# Mutating a minibinder against Q9ZU90

The target is the protein with UniProt accession Q9ZU90. Its site is a largely helical surface, with hydrophobic side chains bordered by charged residues and loops.

Target sequence: MKTELEEEEEEEWRSVHEVLLIVLPYLHSLFELLSMIRVSRSLRDAIRDETALWTKLVIEPPLSSRLTDDILSEFSSKSAGKLKTLILRQCLMVTNKGLRRVVDANPLITKIIVPGCSGLTPEGIMECVESLSKNNHKLETLHINGVNGFTKQHLSALYTYLSSEGTIDLEVCPKCDEVRMIPSCSRESCNQKQRKCRGCWLCIPRCAECAVCLVGSDTESQEAACGNDDVLCLECWLVLPKCRFCNKPYCTNHSSRRHEIAITDAASRPSFECEACYYRAGTNPYEVDYQI

Starting binder, 100 residues: TDQERINDYMQEANELQDEGNYELAVLMFFLAIFISREHNDKTMVAQIYNRLATLFSQMGNHELAIWWYRFALDVATELGDIETIQDVRDELERIKSQHE

Co-folded model of the target and the binder:
């Protein structure tokens, strides 16, 4: 017979474990998992014991800035070779070697999504995909936007390793003939047109937030704070938060560039300053300190 | 309804947090997050991020608390939710003053 204290602890553990099993399929990222590990030993142990949890590995900011090849290998090893989906967002310190280690240890991977991993090259991606093709294994998804230097020859070769319905987020731009990401446009007038906005970001002016094209006599564009002549459609401009000084918004992808403004007077509203306005007014160390 | 489920999870999570049952509180907050994300209810998402940050602060894990507050601040700023922005900034200043 278990003691009364052991029975109480066992009941609490079973209740926590039961809810955890409901939550696990819906977790978004590794950061969420690591946060739960820090709550208690019980959650840490339950998460480590659940091998089905580790078929998907998602690493994104803030952790992505700390991810080295060795750390990536450590986290991927928790899948015990059962990893199927690998998502690395803006993992600048990951190299071809680090990616190859994960792929070699996980022959069941069907989805590789590595946007903004500038330490990777087309050759490194090709080697990983070739390694996965052994034993007639086929990739379903390859998202490599942000890896520089893909050619038509690379793209053609990559498609030989994908399943028949497999997707790559790059294609040949019909405007500049370069391998680029070509955004879809949700604008109603573009859905049925053959002569419209099919082209990469360099060839077709688009809203930096929603990707609708900004060509044609009846479209308006608004200036964004993001730089590089980024523009927004009016609808996105109206809803995005604005710089206090120049009234230009960042798109969601660039929202981390905001310099938050402390409320120091009768002004009732907290706001931000964009990088351009911040540096034009000079550097203020105390404003930087508020972003710890 | 899904809104009623979110509200129930949030109420239960808050009660569990007040009792110091952080294990179940975190899990209830994550159940609420899932439903809120499916409905694109960014207002609720920001509130839950703020509650998670408060939970980790109560546990003494200030590093995680700061990151969850930053997530809340990002969403609240996108929404123009001035009350949440100010609440989060006040908490970040409190944590900074305690850590030097």
């Amino acid at each position: 017979m278990k003691t009364e204290l052991e029975e109480e602890e066992e009941e609490e553990w079973r209740s926590v474990h039961e809810v955890l099993l409901i939550v696990l399929p819906y977790l978004h990222s590794l950061f969420e998992l690591l946060s739960m590990i820090r709550v208690s030993r019980s959650l840490r142990d339950a998460i480590r014991d659940e091998t089905a949890l580790w078929t998907k590995l998602v690493i994104e900011p803030p952790l992505s800035s700390r991810l080295t090849d060795d750390i990536l290998s450590e986290f991927s090893s928790k899948s015990a070779g059962k990893l199927k989906t690998l998502i690395l967002r803006q993992c600048l310190m990951v190299t071809n070697k680090g990616l190859r280690r994960v792929v070699d240890a996980n022959p069941l991977i069907t989805k590789i999504i590595v946007p903004g991993c500038s330490g990777l090259t087309p050759e490194g991606i090709m080697e990983c995909v070739e390694s996965l093709s052994k034993n007639n294994h086929k990739l379903e998804t390859l998202h490599i936007n942000g890896v520089n230097g893909f050619t038509k020859q690379h793209l053609s070769a990559l498609y030989t390793y994908l399943s028949s319905e497999g997707t790559i987020d790059l294609e040949v731009c019909p405007k500049c003939d370069e391998v680029r990401m070509i955004p879809s446009c949700s604008r109603e007038s573009c859905n049925q047109k053959q002569r419209k906005c099919r082209g990469c970001w360099l060839c077709i002016p688009r809203c930096a937030e929603c990707a609708v094209c900004l060509v044609g006599s009846d479209t308006e564009s608004q200036e964004a704070a993001c730089g590089n002549d980024d523009v927004l459609c009016l609808e996105c401009w109206l809803v995005l938060p604005k710089c206090r000084f120049c009234n230009k918004p960042y798109c969601t992808n660039h929202s981390s560039r905001r310099h938050e403004i402390a409320i120091t007077d009768a002004a009732s509203r907290p706001s931000f300053e964009c990088e351009a306005c911040y540096y034009r007014a000079g550097t203020n160390p105390y404003e930087v300190d508020y972003q710890i | 309804t899904d809104q009623e489920r979110i509200n129930d999870y949030m109420q239960e999570a808050n009660e569990l947090q007040d009792e110091g049952n952080y294990e179940l509180a975190v899990l209830m907050f994550f159940l609420a997050i899932f439903i809120s994300r499916e409905h694109n209810d960014k207002t609720m998402v920001a509130q839950i991020y703020n509650r998670l940050a408060t939970l980790f602060s109560q546990m003494g894990n200030h590093e995680l608390a700061i990151w969850w507050y930053r997530f809340a601040l990002d969403v609240a700023t996108e929404l123009g939710d001035i009350e949440t922005i100010q609440d989060v900034r006040d908490e970040l200043e409190r944590i900074k003053s305690q850590h030097e």

Binder helix 2 lies along the target from Val16 to Leu43, helix 3 meets target Ser35 and Val39, helix 4 covers target Phe31 and Pro62, and helix 5 reaches the loop around target Pro270. All structures are model-generated, and every effect on binding is predicted from them rather than measured. Each candidate is compared with the parent sequence, the best design so far, and every mutation is in the binder.

## Candidate 1: Leu79→Tyr + Ile82→Gln

Leu79 on helix 4 has no stable target contact, while Ile82 on helix 5 rests against target Arg269 and Pro270. The modeled complex suggests that the pair leaves binding essentially unchanged. Tyr79 finds no partner, Gln82 meets target Ile263, and binder Glu23 loses its hydrogen bond to target Ser42. Neither mutation is kept.

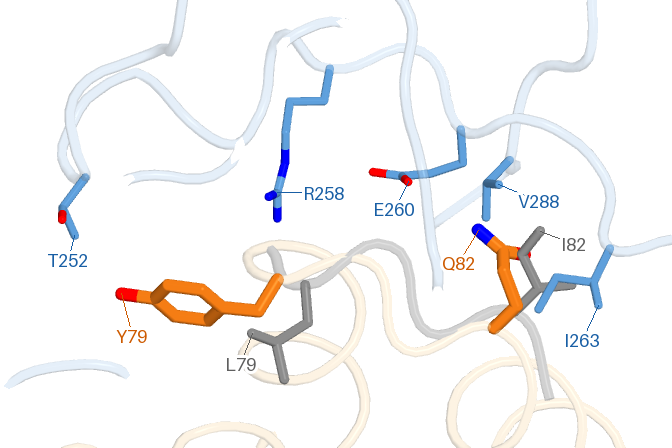
Leu79→Tyr + Ile82→Gln, with old side chains (gray) overlaid on the new pose (orange) near target Arg258, Glu260 and Ile263 (blue). In every panel, a dashed line is a polar contact in that particular model; the description keeps to bonds found in a majority of the models.

## Candidate 2: Ile33→Met + Ile82→Gln

The same mutation at 82 now accompanies one at Ile33, a helix 2 residue with no lasting target contact. Together they are predicted to yield a binder equivalent to the parent sequence. Met33 only grazes target Glu32, and Gln82 target Ser271, probably too lightly to matter. The parent sequence stands.

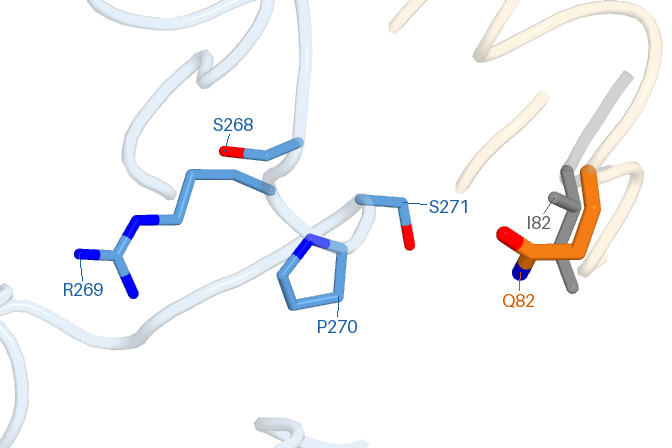
Ile82→Gln beside target Arg269, Pro270 and Ser271.

## Candidate 3: Phe71→Met + Ile82→Gln

Phe71 on helix 4 sits against target Phe31 and Pro62, and is replaced along with the loop-facing Ile82. Relative to the parent sequence, the pair seems to leave modeled complex formation unaffected and is dropped. Met71 retains only target Phe31, Gln82 skims the loop, and binder Glu23 again loses its bond to target Ser42. Binder Trp67 gains contact with target Arg66, which may compensate.

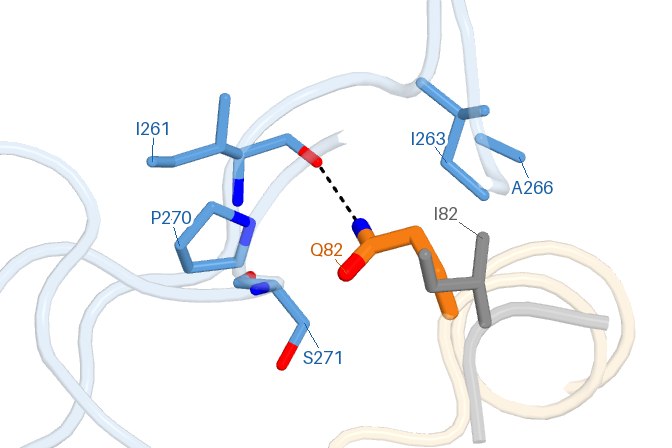
Ile82→Gln near target Ile261 and Ser271, with the old binder overlaid on the new pose.

## Candidate 4: Met59→Leu + Ile82→Gln

Met59 on helix 3 contacts target Val39, and Ile82 contacts target Arg269 and Pro270. The modeled complex suggests that these mutations slightly tighten binding. Leu59 still meets Val39, Gln82 only brushes Pro270, and binder Glu23 loses its bond to target Ser42. Leucine is the likelier contributor, since earlier Gln82 candidates show no gain, but this pair cannot establish that. Both mutations enter the parent sequence.

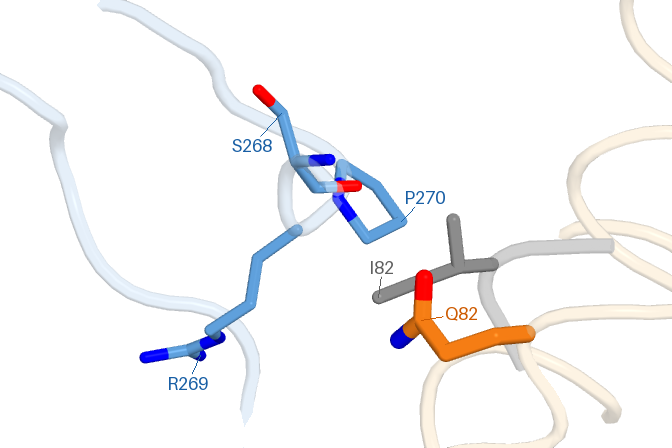
Ile82→Gln beside target Ser268, Arg269 and Pro270.

## Candidate 5: Leu59→Met + Gln86→Phe

Leu59 rests on target Val39, and Gln86 on helix 5 lightly touches target Ile263. Mutating both is predicted to yield a slightly looser binder. Met59 keeps the Val39 contact, while Phe86 finds no stable partner for its ring. Either could be responsible, and neither is kept.

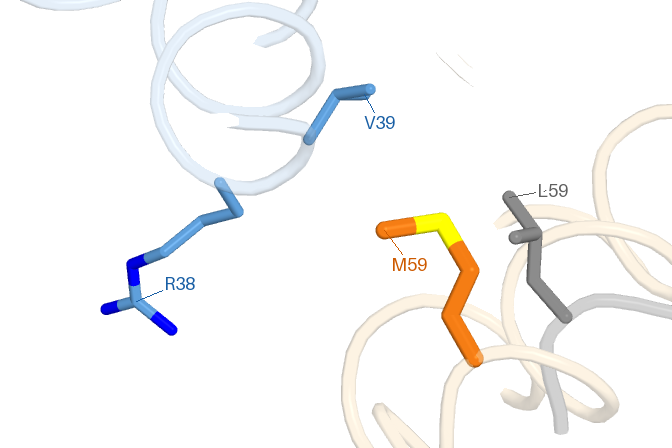
Leu59→Met beside target Arg38 and Val39.

## Candidate 6: Glu38→Tyr + Leu59→Met

Binder Glu38 on helix 2 makes no persistent target contact, whereas Leu59 touches target Val39. Relative to the parent sequence, the pair seems to disfavor complex formation in the model. Tyr38 stays unengaged and Met59 remains on Val39. The methionine shared with the previous candidate is the natural suspect. The parent sequence stands.

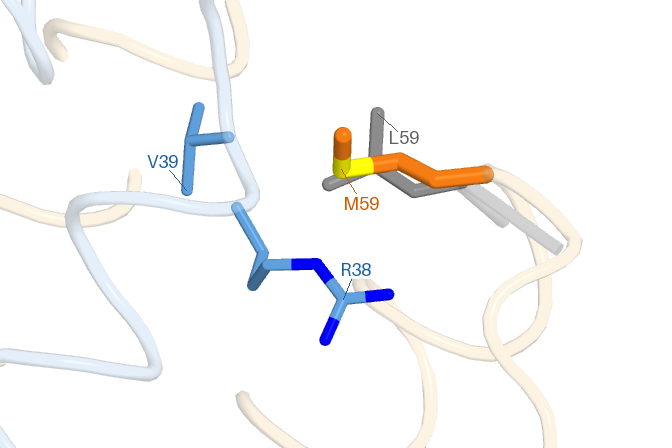
Leu59→Met with target Arg38 and Val39.

## Candidate 7: Leu59→Met + Arg70→Leu

Methionine again replaces the leucine on target Val39, now with a mutation at Arg70, which has no regular target partner from helix 4. The modeled complex suggests that this loosens binding. Leu70 reaches target Tyr290, but any benefit appears outweighed by the methionine or the loss of arginine. Both mutations are discarded.

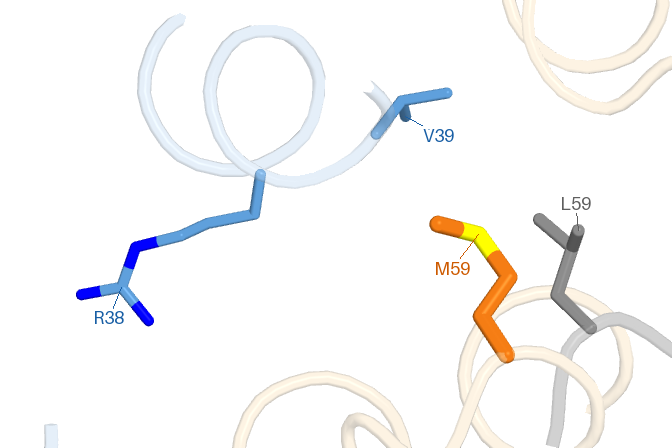
Leu59→Met near target Arg38 and Val39.

## Candidate 8: Leu59→Met

Only Leu59, the neighbor of target Val39, changes here. The mutation is predicted to yield a looser binder, which isolates a preference for leucine. Both side chains touch Val39, so the contacts alone do not explain it. Branched leucine may fit the valine more snugly, or lose less freedom on binding than flexible methionine. Leu59 stays.

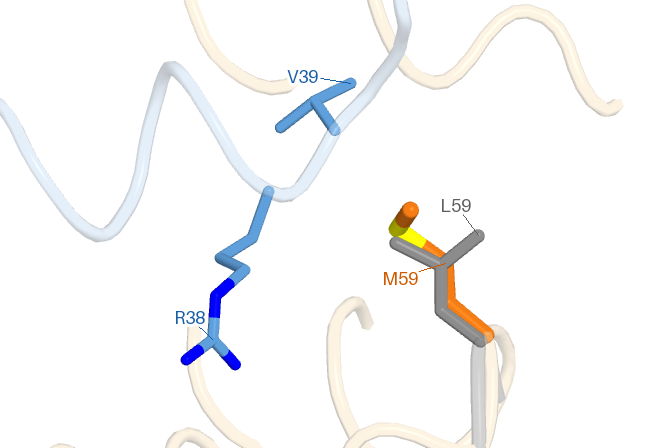
Leu59→Met near target Arg38 and Val39, with the old binder overlaid on the new pose.

## Candidate 9: Ile33→Leu + Asn61→Glu + Leu64→Phe + Trp67→Tyr

Ile33 has no stable target contact, and loop residue Asn61 grazes target Arg38. On helix 4, Leu64 meets target Phe31, Ser35 and Arg38, while Trp67 covers target Phe31 and Pro62. Relative to the parent sequence, the set seems to favor modeled complex formation.

Glu61 lies against target Arg38 and forms a salt bridge with it. Phe64 keeps the leucine's partners and adds target Leu34, Tyr67 keeps the tryptophan's, and Leu33 remains unengaged. Binder Glu78 also meets target Thr252. Charge pairing and fuller hydrophobic packing plausibly explain the gain, though no mutation is isolated. All four are carried forward.

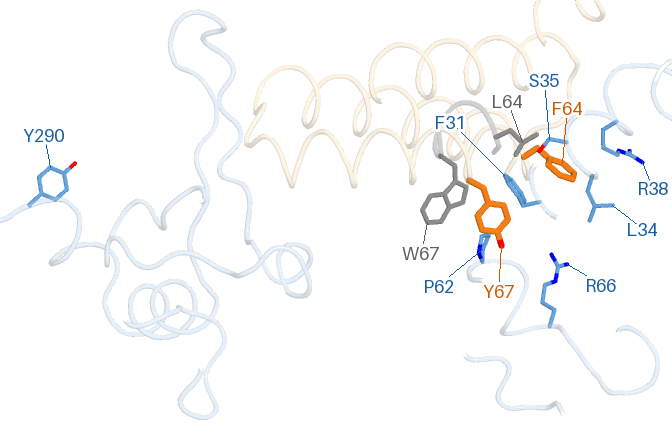
Leu64→Phe + Trp67→Tyr among target Phe31, Leu34, Ser35, Arg38 and Pro62.

## Candidate 10: Phe71→Leu

Phe71 lies against target Phe31 and Pro62. The modeled complex suggests that leucine here does not appreciably change binding. Leu71 holds both partners while contacts elsewhere shift, so an aromatic ring appears unnecessary. The parent sequence retains Phe71.

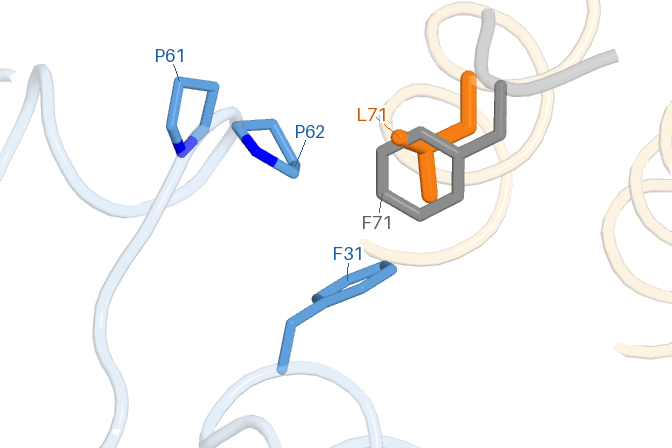
Phe71→Leu beside target Phe31, Pro61 and Pro62.

## Candidate 11: Leu16→Gln + Asp90→Glu

Neither Leu16 on helix 1 nor Asp90 on helix 5 consistently touches the target. The mutations are expected to yield a binder equivalent to the parent sequence and are not kept. Both new residues remain unengaged. Binder Asp2 gains a salt bridge to target Lys2 but also approaches target Glu6, so attraction and repulsion may cancel.

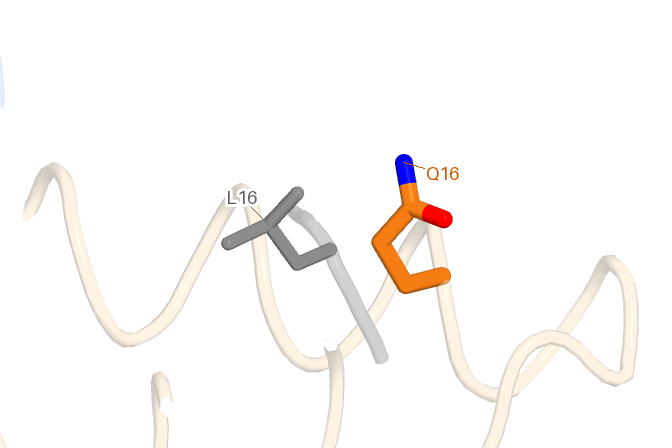
Leu16→Gln, with no target residue close enough to draw.

## Candidate 12: Arg5→Glu + Gly80→Asp

Arg5 on helix 1 lacks a stable target partner, and loop residue Gly80 skims target Pro241. Relative to the parent sequence, predicted complex formation seems unaffected. Glu5 finds no partner, while Asp80 rests against target Pro241 and Pro270. A carboxylate probably gains little from nonpolar proline rings. Neither mutation is retained.

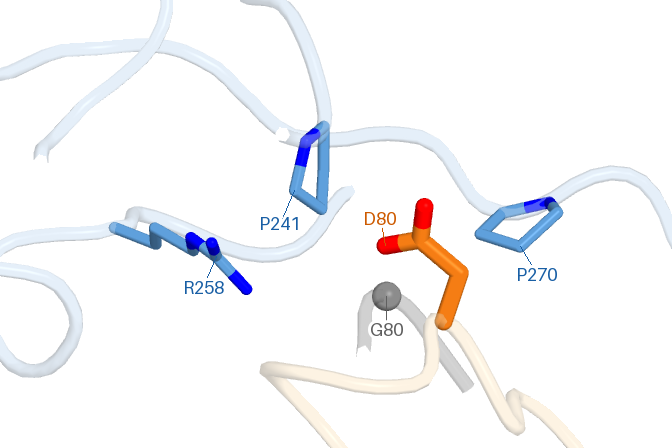
Gly80→Asp near target Pro241, Arg258 and Pro270.

## Candidate 13: Lys96→Glu

Lys96 on helix 5 makes no lasting target contact. The modeled complex suggests that reversing its charge leaves binding about the same. Glu96 is likewise unengaged, probably too distant for its charge to matter. The parent sequence stands.

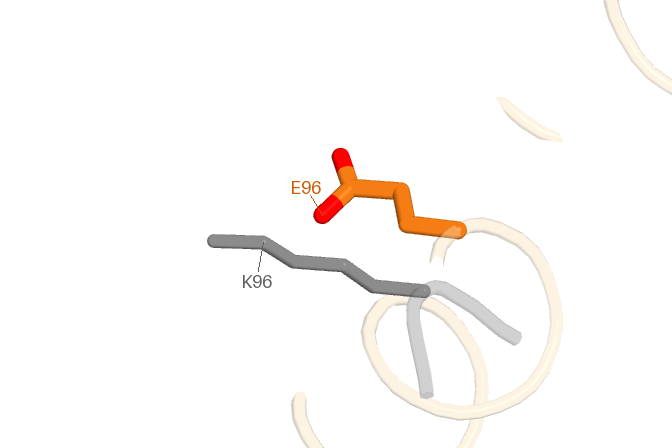
Lys96→Glu, with no target residue near enough to show.

## Candidate 14: Phe71→Leu + Lys96→Glu

Phe71 contacts target Phe31 and Pro62, while Lys96 lies outside the interface. Combining the mutations is predicted to yield an equivalent binder, as each does alone. Leu71 preserves both contacts and Glu96 makes none. Binder Tyr9 meets target Arg14, but helix 1 also brings like charges near the target, perhaps offsetting that contact. The pair is dropped.

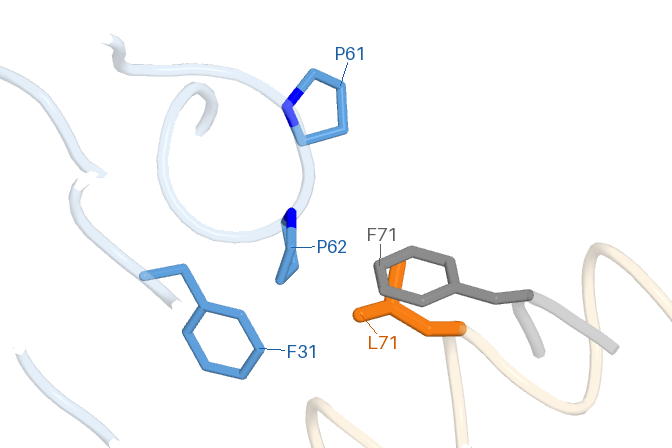
Phe71→Leu with target Phe31, Pro61 and Pro62.

## Candidate 15: His39→Leu + Arg70→Gln + Phe71→Leu

His39 on helix 2 and Arg70 have no stable target contacts, while Phe71 covers target Phe31 and Pro62. Relative to the parent sequence, the set seems to slightly favor modeled complex formation. Leu39 and Gln70 remain unengaged and Leu71 keeps the same partners, so contacts do not explain the gain. Because Phe71→Leu alone is neutral, an indirect effect of the other mutations or the combination is plausible. All three are kept.

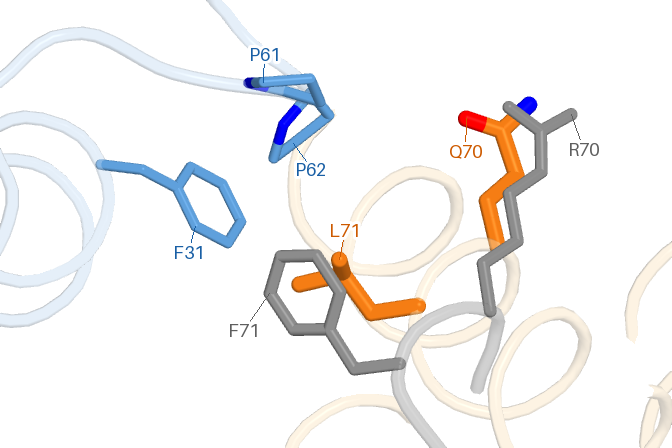
Arg70→Gln + Phe71→Leu near target Phe31, Pro61 and Pro62.

## The resulting design and what the target wants

Candidate 15 is the best design overall, and its predicted binding is far better than that of the starting binder. Its confidently modeled complex carries Ile33→Leu + His39→Leu + Met59→Leu + Asn61→Glu + Leu64→Phe + Trp67→Tyr + Arg70→Gln + Phe71→Leu + Ile82→Gln.

Final sequence: TDQERINDYMQEANELQDEGNYELAVLMFFLALFISRELNDKTMVAQIYNRLATLFSQLGEHEFAIYWYQLALDVATELGDQETIQDVRDELERIKSQHE

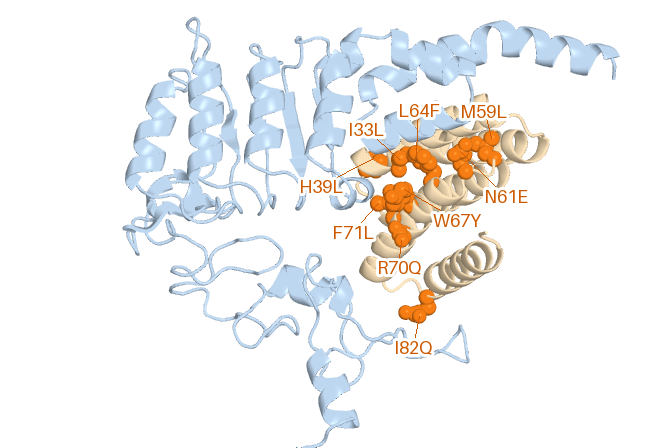
The whole final complex, with the target pale blue, the binder pale orange and side chains that differ from the start as orange spheres.

The predictions favor a hydrophobic center with complementary polar edges. On helix 2, binder Leu24, Leu27, Met28, Phe30, Leu31 and Phe34 cover the strip around target Val19, Val23 and Met36, although these positions are never varied. Binder Val26, Phe56 and Leu59 surround target Val39, and leucine over methionine at 59 is the clearest single preference.

Around target Phe31, the favored binder has aromatic Phe64, Tyr67 and Trp68, with either leucine or phenylalanine at 71. At the edges, binder Arg37, Glu61 and Glu63 pair with target Glu32, Arg38 and Arg66, respectively, while binder Glu23, Trp68 and Gln82 hydrogen-bond to target Ser40, Ser35 and Glu260. The evidence for Glu61, Phe64 and Tyr67 comes only from their introduction as a group.

The predictions argue against Met59 and offer little reason to add aromatic rings or reverse charges where the binder has no target partner.